Target, a three-helix bundle dimerization domain-containing protein from Mycobacteriales: MTTDEEIRQVGHVVERLVRKHPEVAREAIAAAVHDAHSHFDGCRIRDFVPLFVERRAHEQLRSGMRTIVKMSAGAAL

Starting antibody Fv, with VH and VL each numbered sequentially: VH: DVQLKQSGPGLVQPSQSLSITCTVSGFSLANYAIHWVRQSPGKGLEWLGVIASGGDTEYNAAFISRLTISKDNSKSQVFFKMNSLQANDTGIYYCGRNTYTYSIKYWGQGTSVTVSS VL: DIQMTQTTSSLSASLGDRVTISCRASQDIDDFLNWYQQKPDGTVKLLIYYADNLESGVPSRFSGSGSGTDYSLTISNLEQEDIATYFCQQSWTHLFTFGGGTKLEIK

The predicted pose of the binder on its target:
């Protein structure tokens, strides 16, 4: 999988998770996906990085969403 | 157009090796993973393993001791070799291209393998 | 390993019927579920990806549904060309596993 294709597939992960988590702000989902993506920078088999990213981001959203949603609202700004 | 064409023997004697070549066209093996799946009369579809775009492999644990998947990107060929075939290895063997939705969209035509007892 | 179970191995229906094929995962697979059609000649086609997305070129009478551990493939308005064996497959892990298949026959 090329780097451009990996980036594109991670973008699709964001869109799928947005549909699955209507109660969570898009920005919080994108942040969770970005954090998950950087976690796999050293992964040996890149073809599956978008899959691993989705699993990790989804787990983070299920276990910690309420806190992330508040932080991502940008209320402090 | 994406195509995967398989070659290899249809009849194999017990304890011999099975070799199948999957020749691809319409895409680069440097950019896509190739999966191997078989269908046997008693077990349906079984995933056997994958060769990643970068060349690393992963195998089903049940087959890891006797299965080797390799490729030559410049020839657009993926090589499947399984040793020590027995009667229960009879079936249809497929190569297939991984998709970004983690499915197998493009399948080879299948190689029918009979292990005569 | 994640076991995929299709408890119905064979199903008979009439032309024009609505048919539902079930698939159960041994754990939550979070919509990482694909459906395949295998024709009698051995050719295999992807129908549905990510539980409910119709693959390009597949007739709209096919649909997918479900979540968690329980998933279904529905064929509305059954046609003769739909005689095939249908397999589910999990992609929650890159170590794919398949259901045992459901053979669909026309009465």
């Amino acid at each position: 999988m090329t780097t451009d294709e990996e980036i594109r597939q991670v973008g699709h992960v964001v869109e799928r998770l947005v549909r699955k988590h209507p109660e969570v702000a898009r920005e919080a989902i994108a942040a969770a996906v970005h954090d998950a993506h950087s976690h796999f920078d050293g992964c040996r088999i890149r073809d599956f990085v978008p899959l691993f990213v989705e699993r990790r981001a989804h787990e983070q959203l299920r276990s910690g969403m309420r806190t992330i949603v508040k932080m991502s609202a940008g209320a402090a700004l | 157009d994406v195509q995967l064409k398989q070659s290899g023997p249809g009849l194999v004697q017990p304890s011999q090796s099975l070799s199948i070549t999957c020749t691809v066209s319409g895409f680069s093996l440097a950019n896509y993973a190739i999966h191997w799946v078989r269908q046997s009369p008693g077990k349906g579809l079984e995933w056997l393993g994958v060769i990643a775009s970068g060349g690393d492999t992963e195998y089903n644990a049940a087959f890891i001791s006797r299965l080797t998947i390799s490729k030559d990107n410049s020839k657009s060929q993926v090589f499947f070799k399984m040793n020590s075939l027995q009667a229960n290895d009879t079936g249809i063997y497929y190569c297939g291209r991984n998709t970004y939705t983690y499915s197998i969209k493009y399948w080879g035509q299948g190689t029918s393998v009979t292990v005569s007892s | 390993d994640i076991q995929m179970t299709q408890t119905t191995s064979s199903l008979s229906a009439s032309l024009g019927d609505r048919v539902t094929i079930s698939c159960r995962a041994s754990q939550d697979i979070d919509d990482f579920l694909n459906w395949y059609q295998q024709k009698p000649d051995g050719t295999v086609k992807l129908l549905i990806y990510y539980a409910d997305n119709l693959e390009s070129g597949v007739p709209s009478r096919f649909s997918g549904s479900g979540s968690g551990t329980d998933y279904s493939l529905t064929i509305s308005n059954l046609e003769q060309e739909d005689i095939a064996t249908y397999f589910c497959q999990q992609s929650w892990t890159h170590l794919f596993t398949f259901g045992g298949g459901t053979k669909l026959e026309i009465k």

The site on the target includes the loop residues M1, T2, R44 and I45, a hydrophobic patch of F48, P50, L51 and F52, and polar helical residues such as E5, Q9, K20, D47, R55, H58 and R62. Every structure and binding outcome here is computed, and none is measured. Each design is compared with the parent sequence, meaning the best one so far.

VH N31 makes a backbone hydrogen bond with target M1 and rests against T2. Is the design with N to Y at position 31 predicted to bind worse?

Result: No, it is equivalent, and N31 stays. Tyrosine keeps both contacts, as might be expected when the hydrogen bond belongs to the main chain.

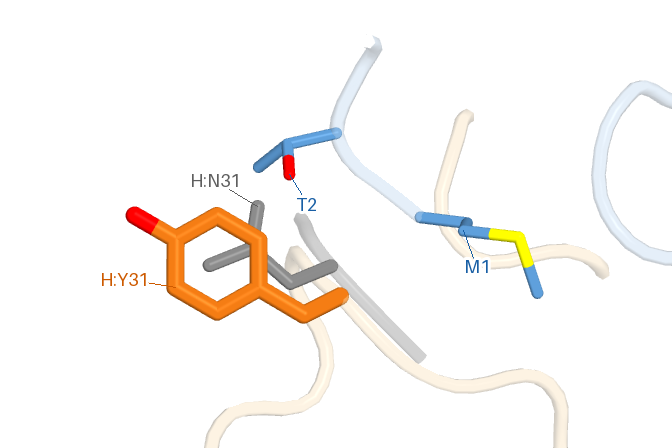
VH N to Y at position 31 beside target M1 and T2, with the old side chain gray, the new one orange and the target blue. Only one of the repeated predictions is pictured each time, with dashes for its possible hydrogen bonds; some don't hold up in repeat predictions, and the text doesn't count them.

VH T57 only grazes target R44. Does T to A at position 57 give the better predicted binder?

Result: Yes, and this becomes the parent sequence. Alanine makes no steady contact with the target, and VL D31 loses its packing against target K20, so the contacts do not explain the gain.

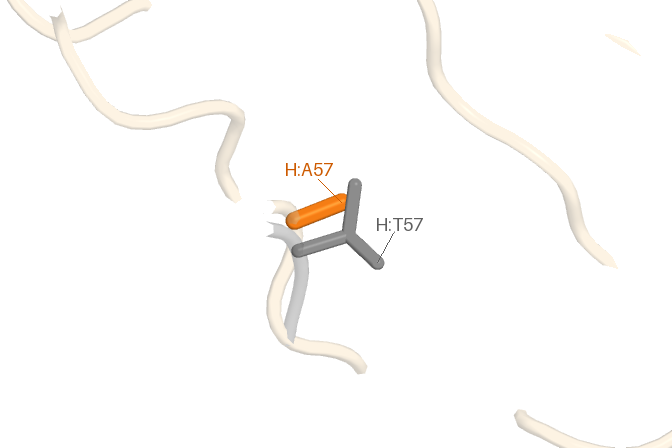
VH T to A at position 57, with no target residue near enough to draw.

VL H94 lies against target F48 and F52. Is predicted binding impaired by H to Y at position 94?

Result: Yes, it is impaired, and H94 stays. The complex can no longer be modelled with confidence. The larger ring may not fit beside the two phenylalanines.

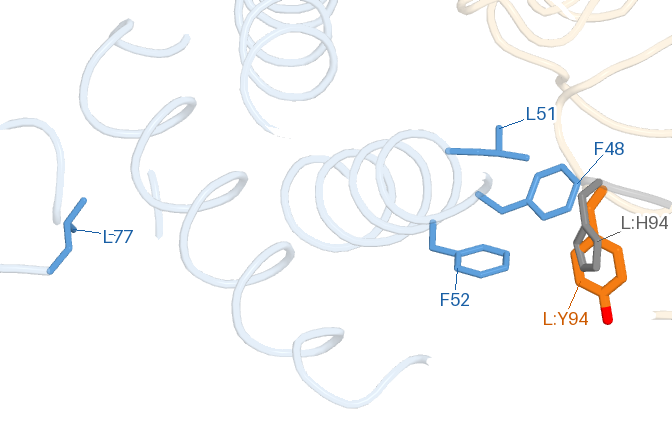
VL H to Y at position 94, with target F48, L51, F52 and L77.

VH Y102 sits against target F48 and L51 and hydrogen bonds to the backbone of D47. Could Y to D at position 102 boost binding?

Result: No, predicted binding drops sharply, and the mutation is discarded. No reliable binding arrangement emerges. Aspartate probably fails because it replaces a broad ring with a small negative group, beside both a hydrophobic patch and the acidic D47.

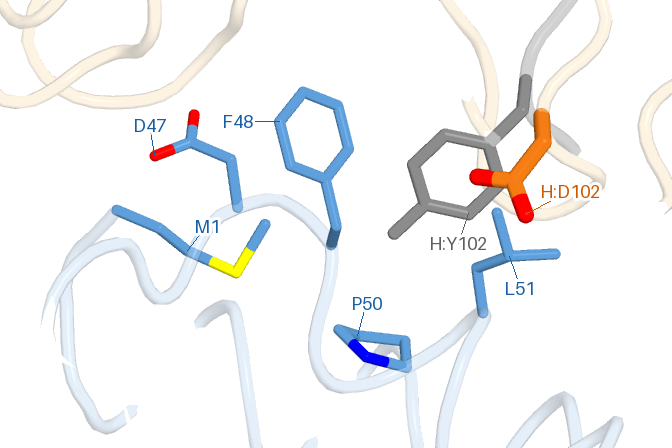
VH Y to D at position 102, with target D47, F48, P50 and L51.

VH Y102 and VL H94 both touch target F48, and they also reach L51 and F52, respectively. Is predicted binding lower or higher with Y to L at VH position 102 and H to L at VL position 94?

Result: Much lower, and neither is kept. The model again cannot place the antibody with confidence. The loss cannot be divided between the mutations, but hydrophobicity alone seems insufficient here, and ring shape or polar groups may matter.

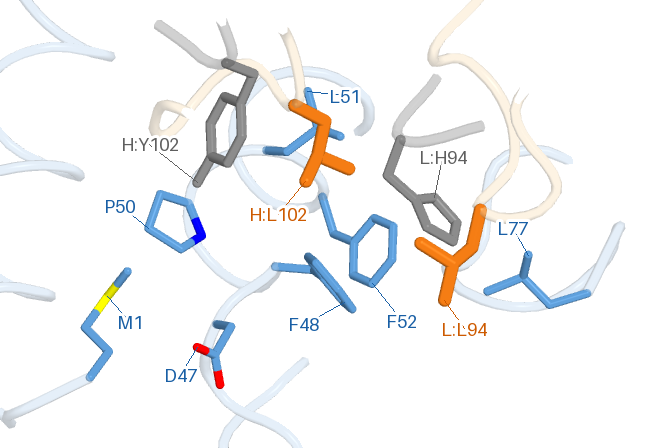
VH Y to L at position 102 and VL H to L at position 94, with target D47, F48, L51 and F52.

VH A52 lightly brushes target I45 and D47. What happens to predicted affinity with A to L at position 52?

Result: It falls, and A52 stays. Leucine reaches I45, D47 and F48, but VH A33, V50 and D56 lose their packing on D47, F48 and I45, respectively. The added bulk seems to displace its neighbors.

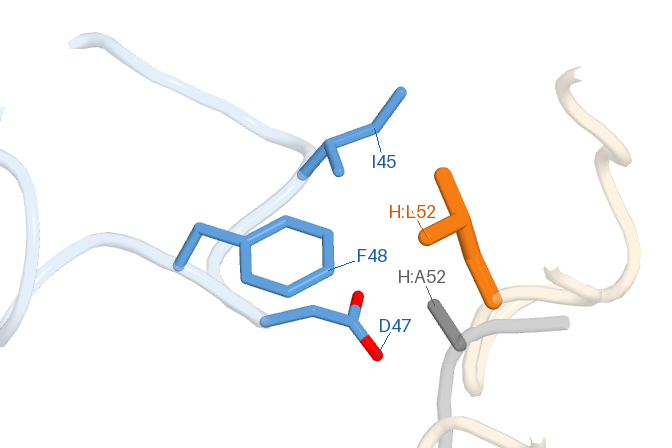
VH A to L at position 52, with target I45, D47 and F48.

VH D56 forms a salt bridge with target R44 and touches I45, while VH Y100 rests on Q9 and H12. Is the design with D to S at position 56 and Y to R at position 100 predicted to bind worse?

Result: No, it is better, and both mutations enter the parent sequence. S56 only skims R44 and I45. R100 lies along E5 and Q9 and forms a salt bridge with E5, although it also nears the positive R8. Elsewhere, VH E58 and N98 gain packing on I45 and F48, and Y102 hydrogen bonds to the L51 backbone. The new charge pair may help, but neither mutation is tested alone.

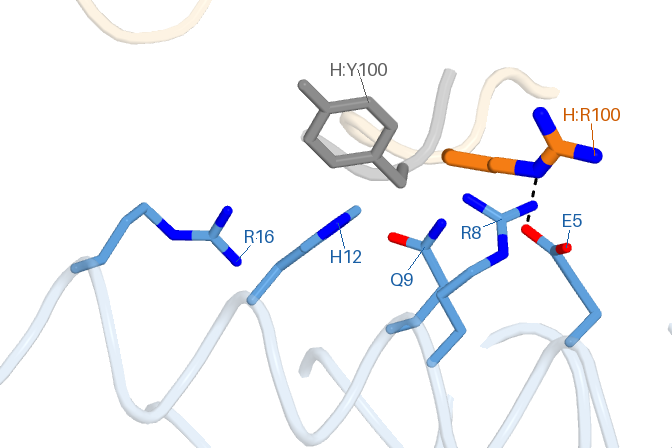
VH Y to R at position 100, with target E5, R8, Q9 and H12.

VH Y32 has only faint contact with target M1 and D47, and VL D28 forms a salt bridge with R62. Do Y to K at VH position 32 and D to T at VL position 28 give the better predicted binder?

Result: No, it is predicted worse, and both are dropped. K32 hardly reaches D47, T28 has no steady contact, and VH A33 loses its backbone hydrogen bond to D47. Either mutation could be responsible.

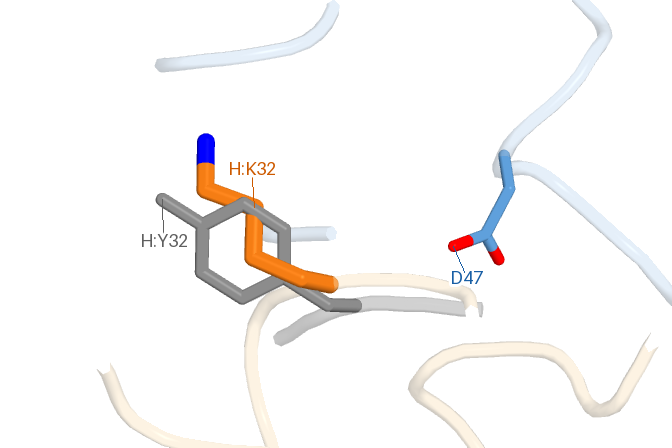
VH Y to K at position 32, with target D47.

In the current parent sequence, VH A52 nestles against target I45. Is predicted binding impaired by A to P at position 52?

Result: Yes, it is impaired, and proline is not kept. The I45 contact survives, so the contacts offer no explanation. The ring may crowd or constrain the loop.

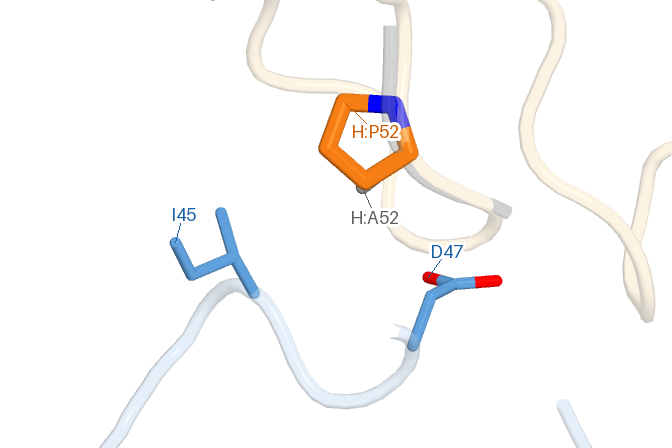
VH A to P at position 52, with target I45 and D47.

VH Y102 covers target F48 and L51 and hydrogen bonds to the D47 and L51 backbones. VL D30 makes a salt bridge and a backbone hydrogen bond with K20, and also lies against and hydrogen bonds to H58. Could Y to S at VH position 102 with D to G at VL position 30 boost binding?

Result: No, predicted binding is greatly reduced, and the parent sequence stands. S102 keeps only its packing on L51, and G30 scarcely meets H58. Both sites lose contacts, so both may contribute.

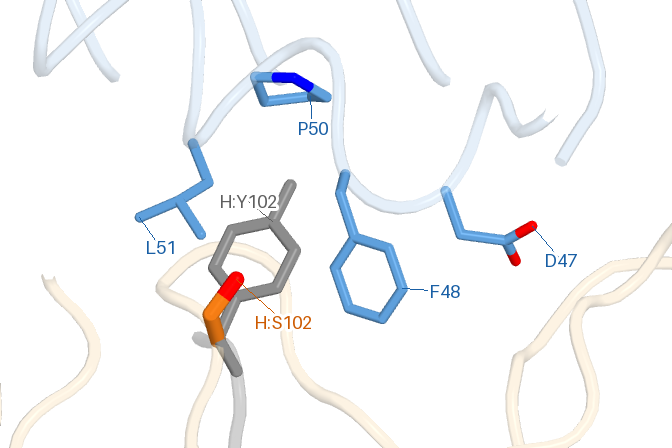
VH Y to S at position 102, with target D47, F48, P50 and L51.

VH A52 still rests on target I45. Is predicted binding lower or higher after A to G at position 52?

Result: Higher, and G52 joins the parent sequence. Glycine only grazes I45 and D47, and VH E58 loses I45, but VH A57 gains a backbone hydrogen bond to R44. Taken with leucine and proline, this suggests that the loop settles best with minimal bulk and more backbone freedom here.

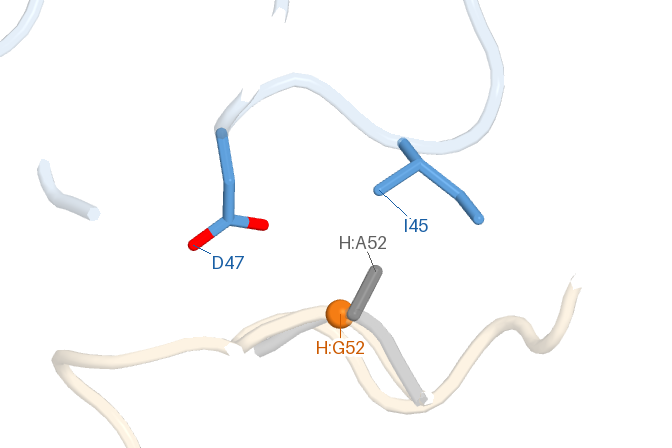
VH A to G at position 52, with target I45 and D47.

VL W92 lies against target R55 and H58, and its backbone hydrogen bonds to R55. What happens to predicted affinity with W to G at position 92?

Result: It rises, and G92 is carried forward. The backbone hydrogen bond survives. VL D28 gains its own backbone hydrogen bond to R55, and VL D30 now packs and forms a salt bridge with R55, giving up its bridge to K20. Removing the bulky ring plausibly lets this acidic loop reach the arginine.

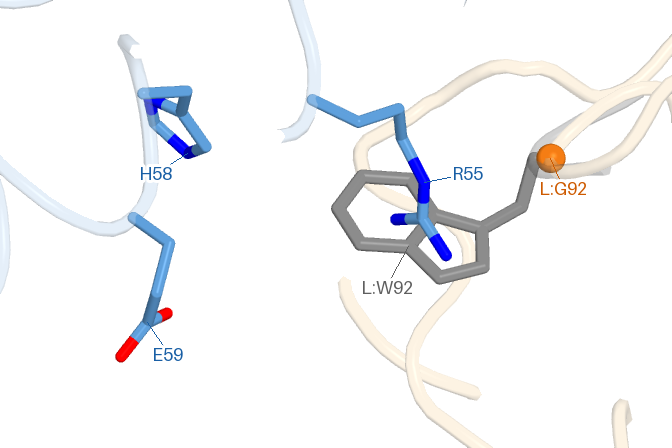
VL W to G at position 92, with target R55, H58 and E59.

VL F96 touches target F48. Is the design with F to L at position 96 predicted to bind worse?

Result: No, it is equivalent, and F96 stays. Leucine makes no steady contact with the target, so this particular contact with F48 appears dispensable.

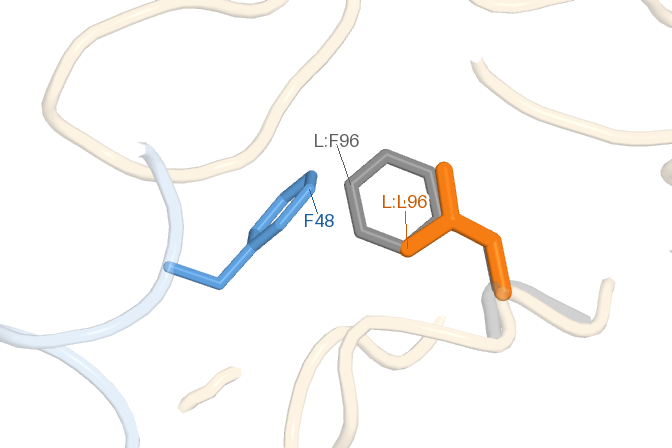
VL F to L at position 96, with target F48.

VL T93 just brushes target L51. Does T to H at position 93 give the better predicted binder?

Result: No, it is predicted worse, and T93 stays. Histidine lies against R55 and hydrogen bonds to it, but VL D30 loses its packing there. VH N98 also leaves F48, and VH Y102 shifts its hydrogen bond from the L51 backbone to that of D47. The new contact may cost more than it brings.

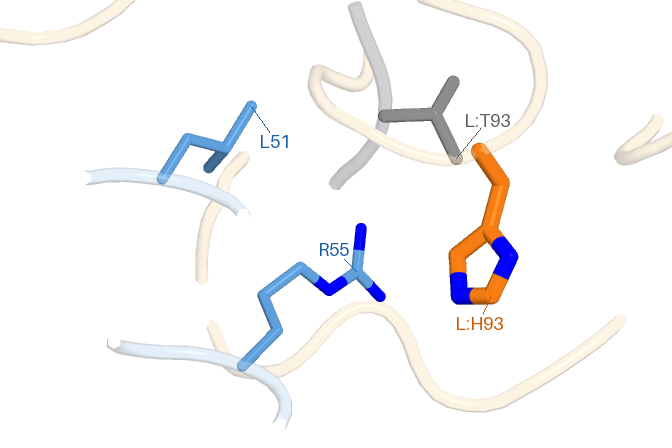
VL T to H at position 93, with target L51 and R55.

VH V50 presses against target F48. Is predicted binding impaired by V to A at position 50?

Result: Yes, severely, and V50 stays. The modelled complex becomes unreliable. Losing two methyl groups probably leaves a gap beside F48.

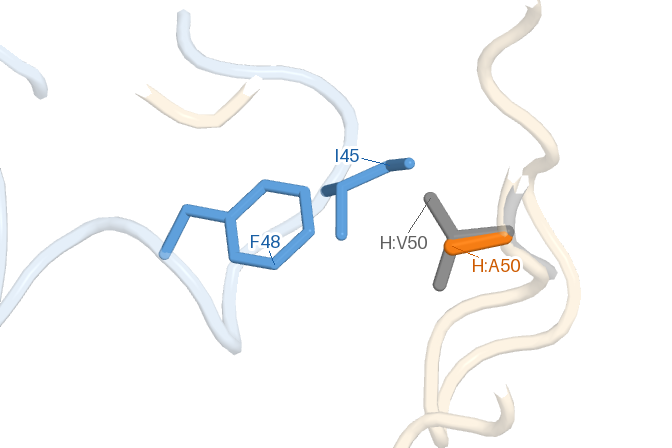
VH V to A at position 50, with target I45 and F48.

VL D28 has a salt bridge with target R62 and a backbone hydrogen bond to R55. Could D to N at position 28 boost binding?

Result: No, predicted binding stays level, and D28 remains. Asparagine keeps the hydrogen bond and loses the salt bridge, which suggests that this charge pair adds little.

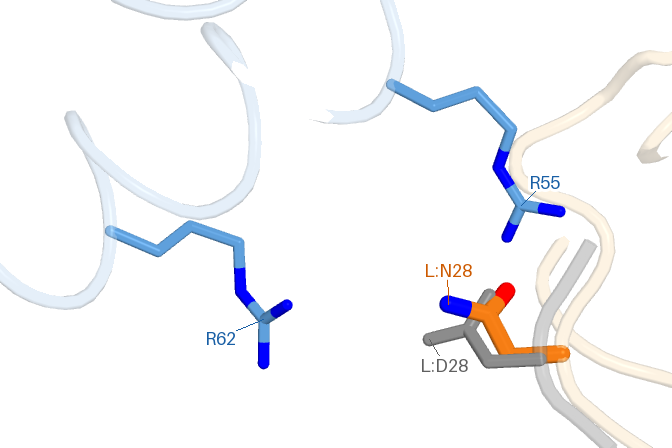
VL D to N at position 28, with target R55 and R62.

The best design carries A to G at position 52, D to S at 56, T to A at 57 and Y to R at 100 in VH, plus W to G at 92 in VL. It is predicted to bind far better than the starting antibody, with a confidently modelled interface.

Final sequence: VH: DVQLKQSGPGLVQPSQSLSITCTVSGFSLANYAIHWVRQSPGKGLEWLGVIGSGGSAEYNAAFISRLTISKDNSKSQVFFKMNSLQANDTGIYYCGRNTRTYSIKYWGQGTSVTVSS VL: DIQMTQTTSSLSASLGDRVTISCRASQDIDDFLNWYQQKPDGTVKLLIYYADNLESGVPSRFSGSGSGTDYSLTISNLEQEDIATYFCQQSGTHLFTFGGGTKLEIK

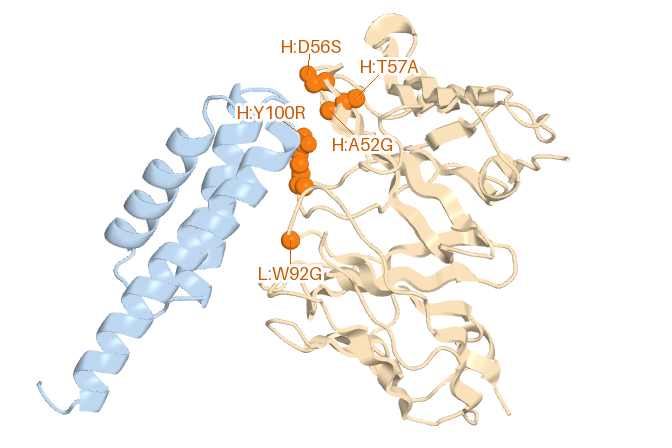
The whole final complex, with the target pale blue, the binder pale orange and the side chains that differ from the start as orange spheres.

So what does this target want? The predictions favor a closely fitted surface around its F48, L51 and F52: a branched hydrophobic valine at VH 50, tyrosine at VH 102 for both packing and hydrogen bonding, and histidine at VL 94. Every design that changes one of these three fares worse.

Around that core, they favor glycine at VH 52 and VL 92 and alanine at VH 57, with backbone hydrogen bonds reaching target R44 and R55. The favored charges are VL D30 facing target R55 and R62, and VH R100 facing E5, though R100 is supported only together with VH S56 and D30 is never changed alone. VH 31, VL 28 and VL 96 tolerate the substitutions tried singly. The predictions argue against shrinking the core side chains, placing an acid at VH 102, and adding bulk at VH 52, VL 93 or VL 94, even where that bulk makes new contacts.